# Mutating a helical minibinder against an Enterobacterales integrase

An arginine on one of the target's strands was the landmark of this site, its long, positively charged side chain lying against the binder's third helix. The target was a tyrosine-type recombinase/integrase from Enterobacterales, possibly just one domain of it, and the binder was a 65-residue minibinder. Every structure and binding verdict here came from computation, not experiment.

Target sequence: MKLTDVAVRNAKPDKDNNKIKKLRDGKGLYLYVHPNGSKYWRFRKVINGKETTRALGIYPAVTLAQARNARDEYLASLAKGIDPLHTPKPQIVLFEDVAREWHSRKKGWSELHAQKVLKDLENHIFPILGKRPINEITTMDLLIPLRKMEDKGVLETASRNKQRMNAIMRYAG

Starting binder: SVVRRAYRAAYRAYLRGDRAGVQRTLLWTIDQLARHAGDPVLSRRLVAAENTAQEYDEELKRREQ

In silico complex, binder last:
Amino acid sequence: MKLTDVAVRNAKPDKDNNKIKKLRDGKGLYLYVHPNGSKYWRFRKVINGKETTRALGIYPAVTLAQARNARDEYLASLAKGIDPLHTPKPQIVLFEDVAREWHSRKKGWSELHAQKVLKDLENHIFPILGKRPINEITTMDLLIPLRKMEDKGVLETASRNKQRMNAIMRYAG
Amino acid sequence: SVVRRAYRAAYRAYLRGDRAGVQRTLLWTIDQLARHAGDPVLSRRLVAAENTAQEYDEELKRREQ
């Protein structure tokens, strides 16, 4: 046991760099003091030659006593081969879901224009991209529906849908 | 929401192989934890987002070796 409540309360970042200050309590528990002044709990352990680090929360919402309890519970889980702090994959967001959200938030469109925009996306874009996870769509992928529309000779529709796909991708961030 | 932004920013940096971007997201998420320390539900969600970003950073570090 190396840390005290006083030491945790009084810990401050080093003044001269962007480096995190790391204060050890033992059994894998550390208090990290960020250059921005935030103090937070980390668990660190080398498992199979690989350093594993997990966040246990932020001081003072998580006290030293609470961090020690979380460390001990985490160690018990690791002994069973379970990592309870492993998070599931991020939610998969489909291109179609983002496009419909983008469409619903547009202001200033007539109802007829809004319906036409959505119908164009449904007819020409969604069959190809709609079920694709948006985080996996590349610039090359956007060309596929455009080339199909160009091959059909609908160049004005292709140009409009190019602008819409670009807006949707920007909206997704 | 700040939680969705944390997950999205970390994931997009990870897909680009941008370890510095993942680390910037970690710092931003910690700042959000400090700003919302009085909200235990939001804080738990932000800790989960931080751990996801931490896993991305560890994976990208491994690929550098």
């Amino acid at each position: 046991m190396k840390l005290t409540d006083v030491a945790v309360r009084n810990a401050k970042p080093d003044k001269d760099n962007n480096k995190i200050k790391k204060l050890r309590d033992g059994k894998g528990l550390y208090l990290y003091v960020h250059p921005n002044g935030s103090k937070y709990w980390r668990f660190r352990k080398v498992i199979n030659g690989k350093e594993t680090t997990r966040a246990l929360g932020i001081y003072p919402a998580v006290t030293l006593a609470q961090a020690r309890n979380a460390r001990d519970e985490y160690l018990a889980s690791l002994a069973k081969g379970i990592d309870p702090l492993h998070t599931p994959k991020p939610q998969i967001v489909l291109f179609e879901d983002v496009a419909r959200e983008w469409h619903s938030r547009k202001k200033g469109w007539s109802e007829l224009h809004a319906q036409k925009v959505l119908k164009d996306l449904e007819n020409h874009i969604f069959p190809i991209l709609g079920k694709r996870p948006i985080n996996e769509i590349t610039t090359m992928d956007l060309l596929i529906p455009l080339r199909k529309m160009e091959d059909k000779g609908v160049l004005e529709t292709a140009s409009r849908n190019k602008q819409r796909m670009n807006a949707i991708m920007r909206y997704a961030g | 929401s700040v939680v969705r932004r944390a997950y999205r920013a970390a994931y997009r940096a990870y897909l680009r192989g941008d370890r510095a971007g993942v680390q910037r997201t970690l710092l931003w998420t910690i700042d959000q934890l400090a700003r919302h320390a009085g909200d235990p539900v939001l804080s738990r969600r932000l800790v989960a987002a931080e751990n996801t970003a931490q896993e991305y950073d560890e994976e990208l570090k491994r690929r550098e070796q």

That arginine, the target's R54, initially formed salt bridges with binder E55 and E58. Binder E50 and Q54 engaged another target arginine, R42, while binder I30 rested against target Y40 and binder Y11 against target P90. Each design added one mutation to the incumbent, meaning the best design so far, and was compared with it.

## E to V at position 58

The predicted effect of E to V at position 58 on binding was detrimental. On helix 3, the glutamate had touched target T52, hydrogen-bonded to the backbone of T53 and paired with R54. Valine could offer neither polar interaction and suits helices less well. The complex could not be modelled reliably, so the cause stayed uncertain, and the starting design remained the incumbent.

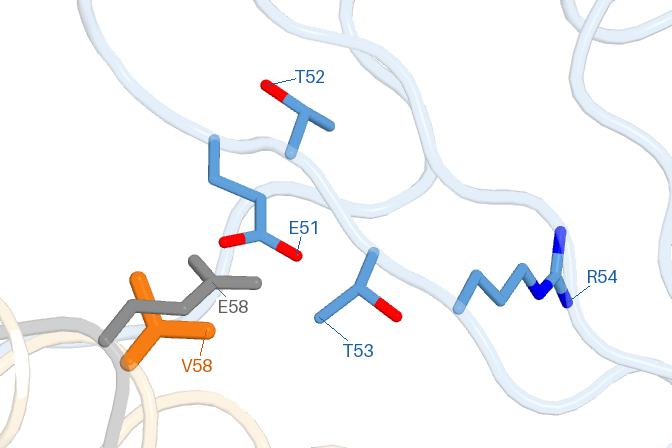
E to V at position 58 near target T52, T53 and R54, with the old side chain in gray, the new one in orange and target residues in blue. Only one of the repeated predictions is pictured each time, with dashes for its possible hydrogen bonds; the text follows the consensus of the predictions, so the two can differ.

## Y to D at position 11

The binder with Y to D at position 11 was predicted to outbind the incumbent. Both side chains touched target P90 from helix 1, but the pose shifted: binder Y14 reached target K89 and P90, and binder L15 reached P90, while binder E55 lost its salt bridge with target R54. The smaller residue may have let the helix settle against this loop. D11 was carried forward.

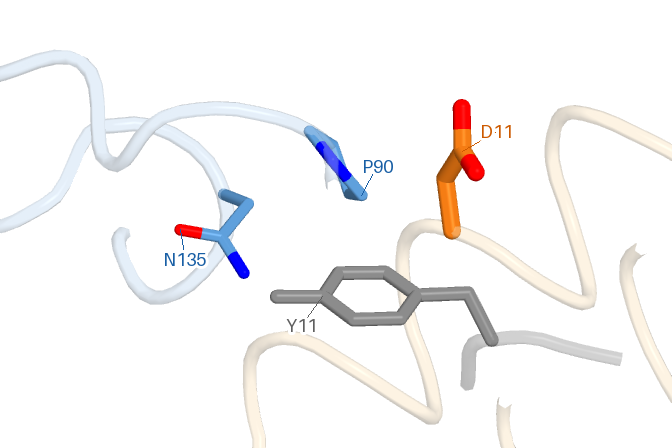
Y to D at position 11, with target P90 and N135.

## L to F at position 15

What L to F at position 15 did, basically, was sharply reduce predicted binding. The leucine on helix 1 had just gained its contact with target P90, and the phenylalanine design had no dependable placement. A rigid ring may have been too bulky there. L15 stayed.

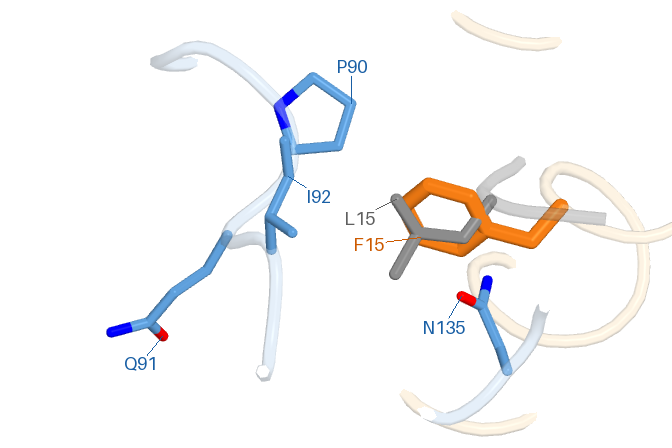
L to F at position 15, with target P90, Q91, I92 and N135.

## D to K at position 11

The effect of D to K at position 11 on modelled binding was unfavorable. Lysine still touched target P90, and binder E55 regained target R54. However, binder R62 came close to the like-charged target K89, and binder A34 lost target H34 and S38. Together with the tyrosine result, this suggested that a short or acidic residue suited the position, so D11 remained.

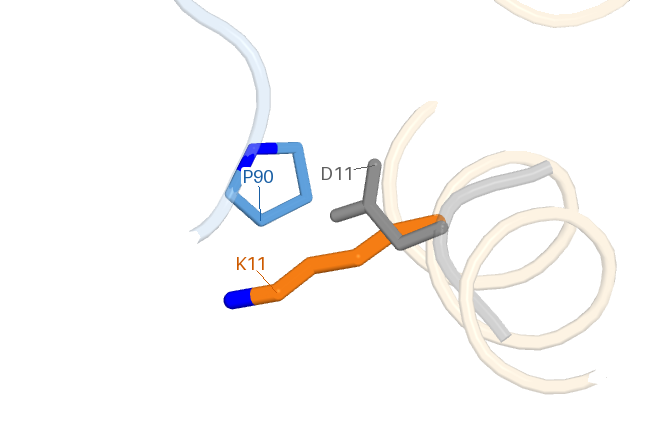
D to K at position 11, beside target P90.

## D to Y at position 31

The design with D to Y at position 31 underperformed the incumbent in the prediction. The aspartate on helix 2 had only grazed target H34, and tyrosine found no lasting partner. Binder E55 recovered target R54, but binder Y14 lost target K89 and binder A34 lost target H34 and S38. Any harm was probably indirect, and the mutation was dropped.

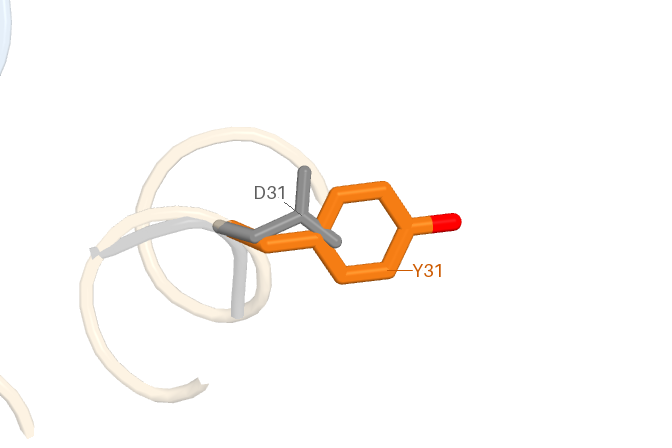
D to Y at position 31, with the old binder laid onto the new pose and no target residue near enough to draw.

## R to E at position 8

What R to E at position 8 did was cut predicted binding severely. From helix 1, the arginine had hydrogen-bonded to the backbone of target G173. Glutamate is shorter, oppositely charged and unable to donate such a bond, which may explain why no trustworthy pose emerged. R8 was retained.

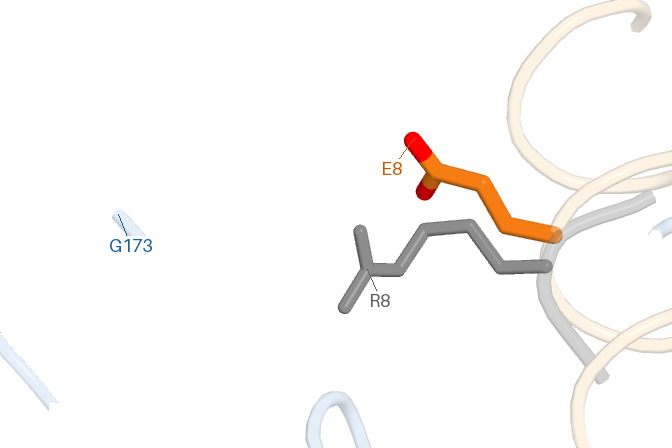
R to E at position 8, beside target G173.

## E to Q at position 58

The computed effect of E to Q at position 58 on binding was strongly detrimental. The glutamate had bonded to the target's T53 backbone and formed a salt bridge with its R54. Glutamine kept the shape without the charge, and the binder could not be placed with confidence. This incumbent apparently leaned on that charge pair, and E58 stayed.

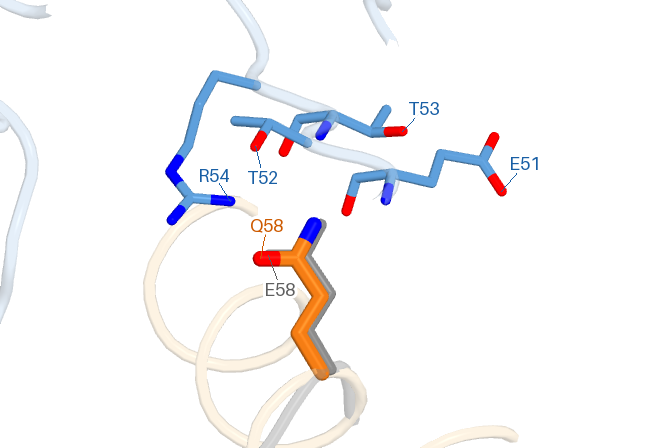
E to Q at position 58, with the variant laid onto the earlier design's pose near target T52, T53 and R54.

## Q to L at position 54

The binder with Q to L at position 54 was predicted to outbind the incumbent by a wide margin. On helix 3, glutamine had hydrogen-bonded to target R42 and touched T53. Leucine gave up that bond but nestled against target R42, T53, R54 and A55. Arginine side chains have greasy stems, so this charged patch plausibly offered a hydrophobic seat.

Binder E55 also regained target R54 and bonded to T87, although binder D11 and L15 slipped off target P90 and binder A34 off target H34. This design, carrying D11 and L54, became the incumbent.

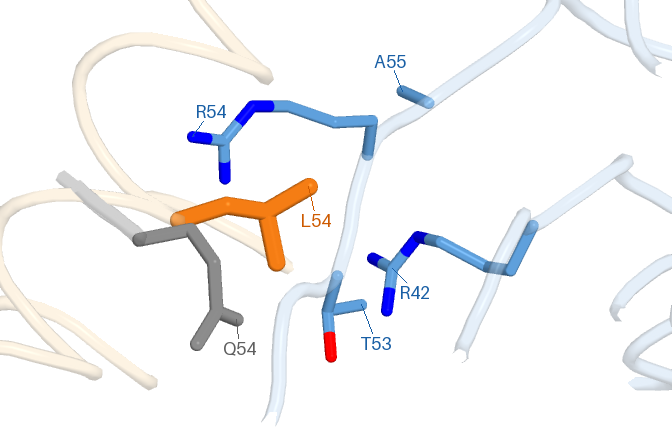
Q to L at position 54, among target R42, T53, R54 and A55.

## E to D at position 59

What E to D at position 59 did, basically, was leave predicted binding as it was. The glutamate on helix 3 had rested against target K89, and aspartate added a salt bridge to it. Binder D11 regained target P90 while binder T52 lost its packing against target T87. Either acid seemed acceptable, and E59 stayed.

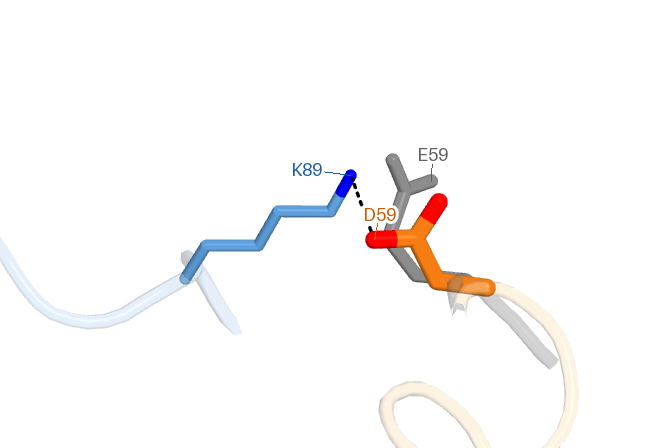
E to D at position 59, beside target K89.

## E to I at position 50

The effect of E to I at position 50 on predicted binding was severely detrimental. This helix 3 glutamate had paired with target R42 and lain against A55. Isoleucine could not balance the arginine's charge, a likely reason the model gave no convincing pose. The incumbent kept E50.

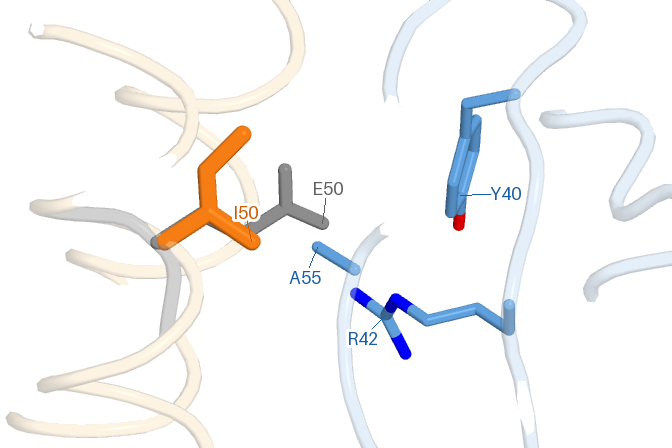
E to I at position 50, with the variant laid onto the earlier design's pose near target Y40, R42 and A55.

## E to D at position 55

The binder with E to D at position 55 fell short of the incumbent in computed binding. From helix 3, glutamate had spanned target R54, H86 and T87, hydrogen-bonding to the latter two. Aspartate kept only the R54 salt bridge, presumably because it was too short to reach the loop. Elsewhere, binder R8 bonded to target G173 and binder L15 lost target I92. E55 remained.

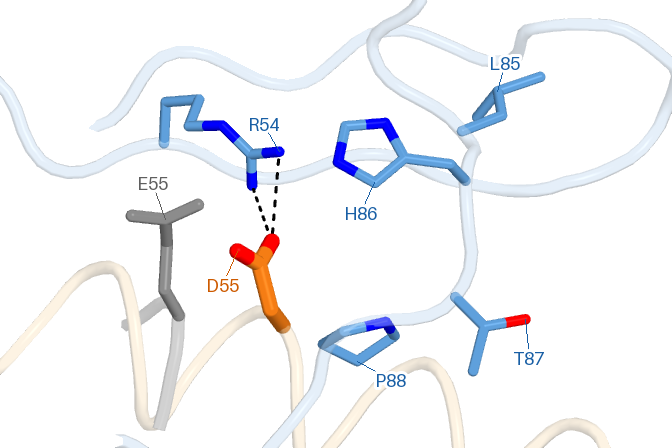
E to D at position 55, with target R54, H86 and T87.

## L to Y at position 54

What L to Y at position 54 did was greatly weaken predicted binding. Leucine had fitted among target R42, T53, R54 and A55, whereas the tyrosine design had no reliable pose. The large, polar-tipped ring probably did not fit that seat, and L54 stayed.

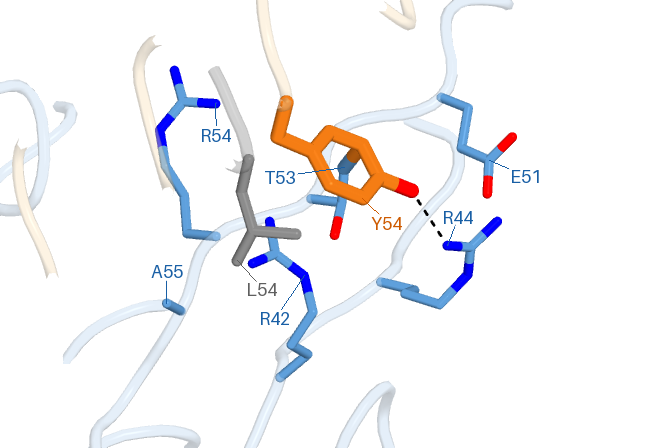
L to Y at position 54, with target R42, T53, R54 and A55.

## R to K at position 62

The predicted effect of R to K at position 62 on binding was neutral. Near the end of helix 3, the arginine had touched target K50 and sat close to the positive charges of both K50 and K89. Lysine made no persistent contact, while binder L15 regained target P90. The position seemed to contribute little, and R62 was left in place.

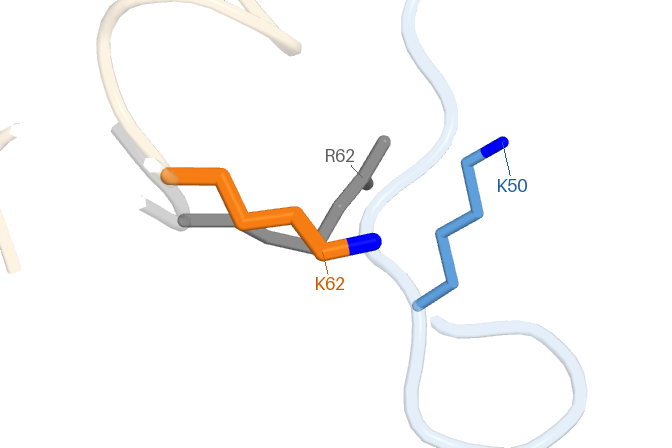
R to K at position 62, near target K50.

## L to M at position 54

The binder with L to M at position 54 was predicted to underperform the incumbent badly. Methionine still touched target R42, T53 and R54 but missed A55, and binder Y14 lost target K89. Hydrophobicity alone was apparently not enough. Leucine's compact, branched shape seemed to matter, since glutamine had missed A55 too. L54 was kept.

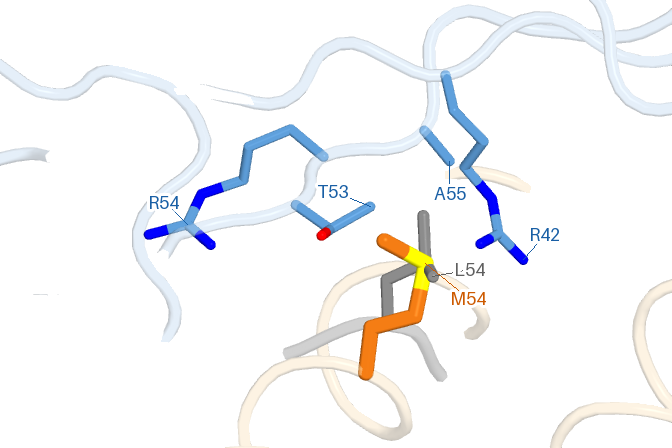
L to M at position 54, among target R42, T53, R54 and A55.

## I to E at position 30

What I to E at position 30 did, basically, was boost predicted binding. On helix 2, isoleucine had simply leaned on target Y40. Glutamate kept that contact, touched target H34 and formed a salt bridge with R42, while its backbone hydrogen-bonded to Y40. A second acid beside that arginine plausibly drove the gain.

Binder R8 also engaged target G173 and binder D11 returned to target P90, though binder T52 lost its packing against target T87. E30 joined D11 and L54 in the new incumbent.

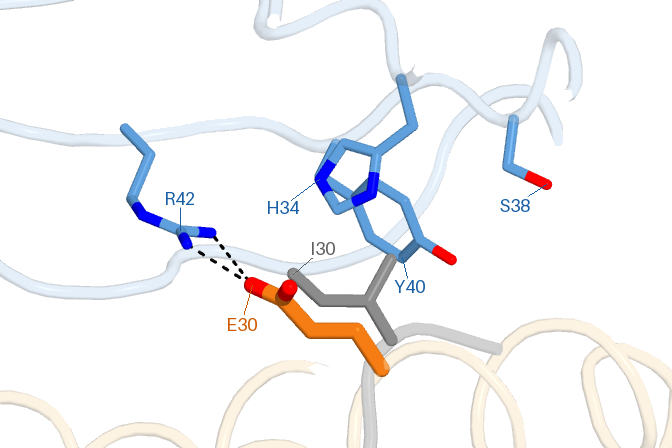
I to E at position 30, with target H34, S38, Y40 and R42.

## E to Q at position 58, revisited

On this incumbent, the effect of E to Q at position 58 on modelled binding was neutral. Glutamine lost the salt bridge with target R54 but held the T53 backbone bond and touched T52. Binder T52 and E55 settled against target T87, while E55 lost its packing against target R54 and binder R8 let go of target G173.

The same mutation had been very costly earlier, so binder L54 and E30, both added since, may have made the charge dispensable. With no predicted gain, E58 stayed.

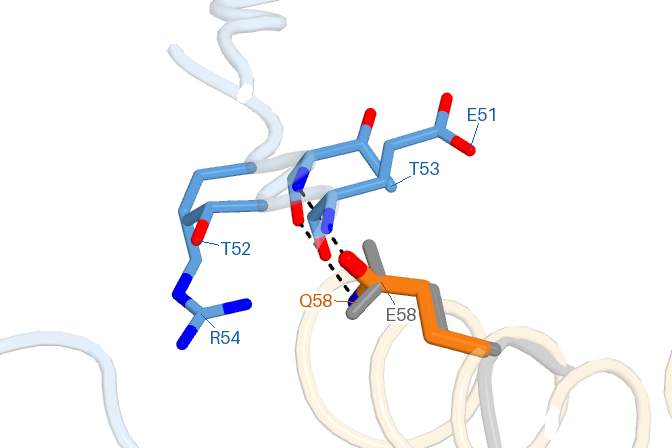
E to Q at position 58, with target T52, T53 and R54.

## L to W at position 26

The design with L to W at position 26 trailed the incumbent in predicted binding. Both residues merely brushed target R42 from helix 2, so the extra bulk bought nothing. Binder R8 lost target G173, but the local contacts did not explain the decline. L26 was retained.

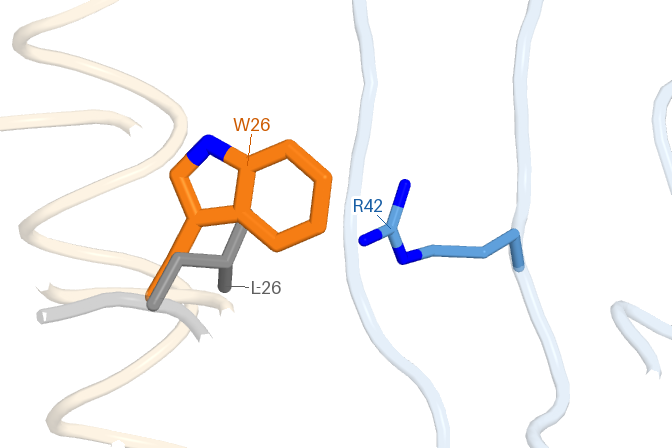
L to W at position 26, near target R42.

## N to Y at position 51

What N to Y at position 51 did was reduce predicted binding drastically. The asparagine on helix 3 had lain against target R54 and A55 and hydrogen-bonded to the A55 backbone. With tyrosine, the pose was too uncertain to read. The ring probably crowded the strand and forfeited that bond, and N51 stayed.

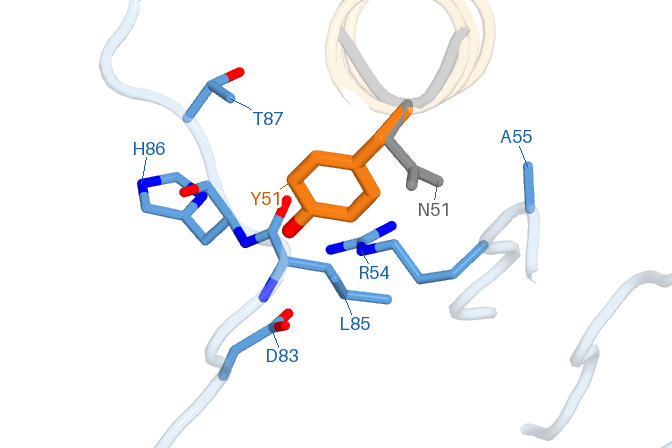
N to Y at position 51, with the variant laid onto the earlier design's pose near target R54, A55, H86 and T87.

## The resulting binder

The best design overall combined Y to D at position 11, Q to L at position 54 and I to E at position 30. It was predicted to bind far better than the start, with a confidently modelled interface.

Final binder: SVVRRAYRAADRAYLRGDRAGVQRTLLWTEDQLARHAGDPVLSRRLVAAENTALEYDEELKRREQ

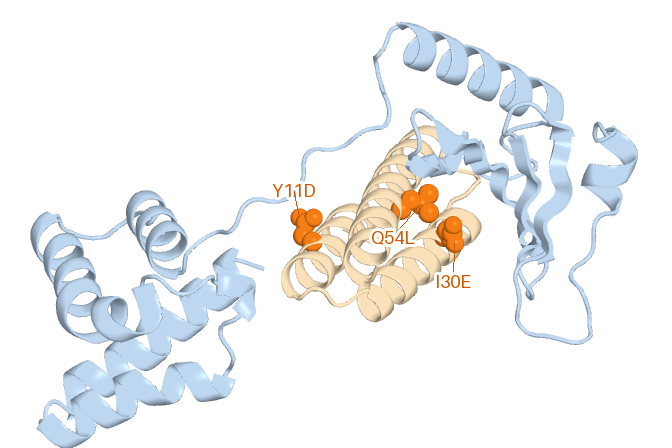
The whole final complex, with the target in pale blue, the binder in pale orange and side chains that differ from the start as orange spheres.

## What this target wanted

The predictions favored a binder whose third helix lay along the target strand from T53 to A55. At binder position 54 they preferred leucine over glutamine, methionine or tyrosine, and at 51 a small hydrogen-bonding asparagine over tyrosine.

Around that core, they favored acids facing the target's arginines: binder E30 and E50 for R42, and binder E55 for R54, with enough length to reach target H86 and T87. Binder position 58 did best with a polar side chain able to bond to the target's T53 backbone, and its charge became optional only in the improved design. On helix 1, the preferences were R8 near target G173, and D11 and L15 beside target P90. Binder positions 59 and 62 tolerated conservative swaps.

The changes to avoid, by these predictions, were hydrophobic replacements for the binder's acids at 50 and 58, a shorter acid at 55, charge reversals at 8 and 11, and aromatic bulk at 11, 15, 26, 31, 51 or 54.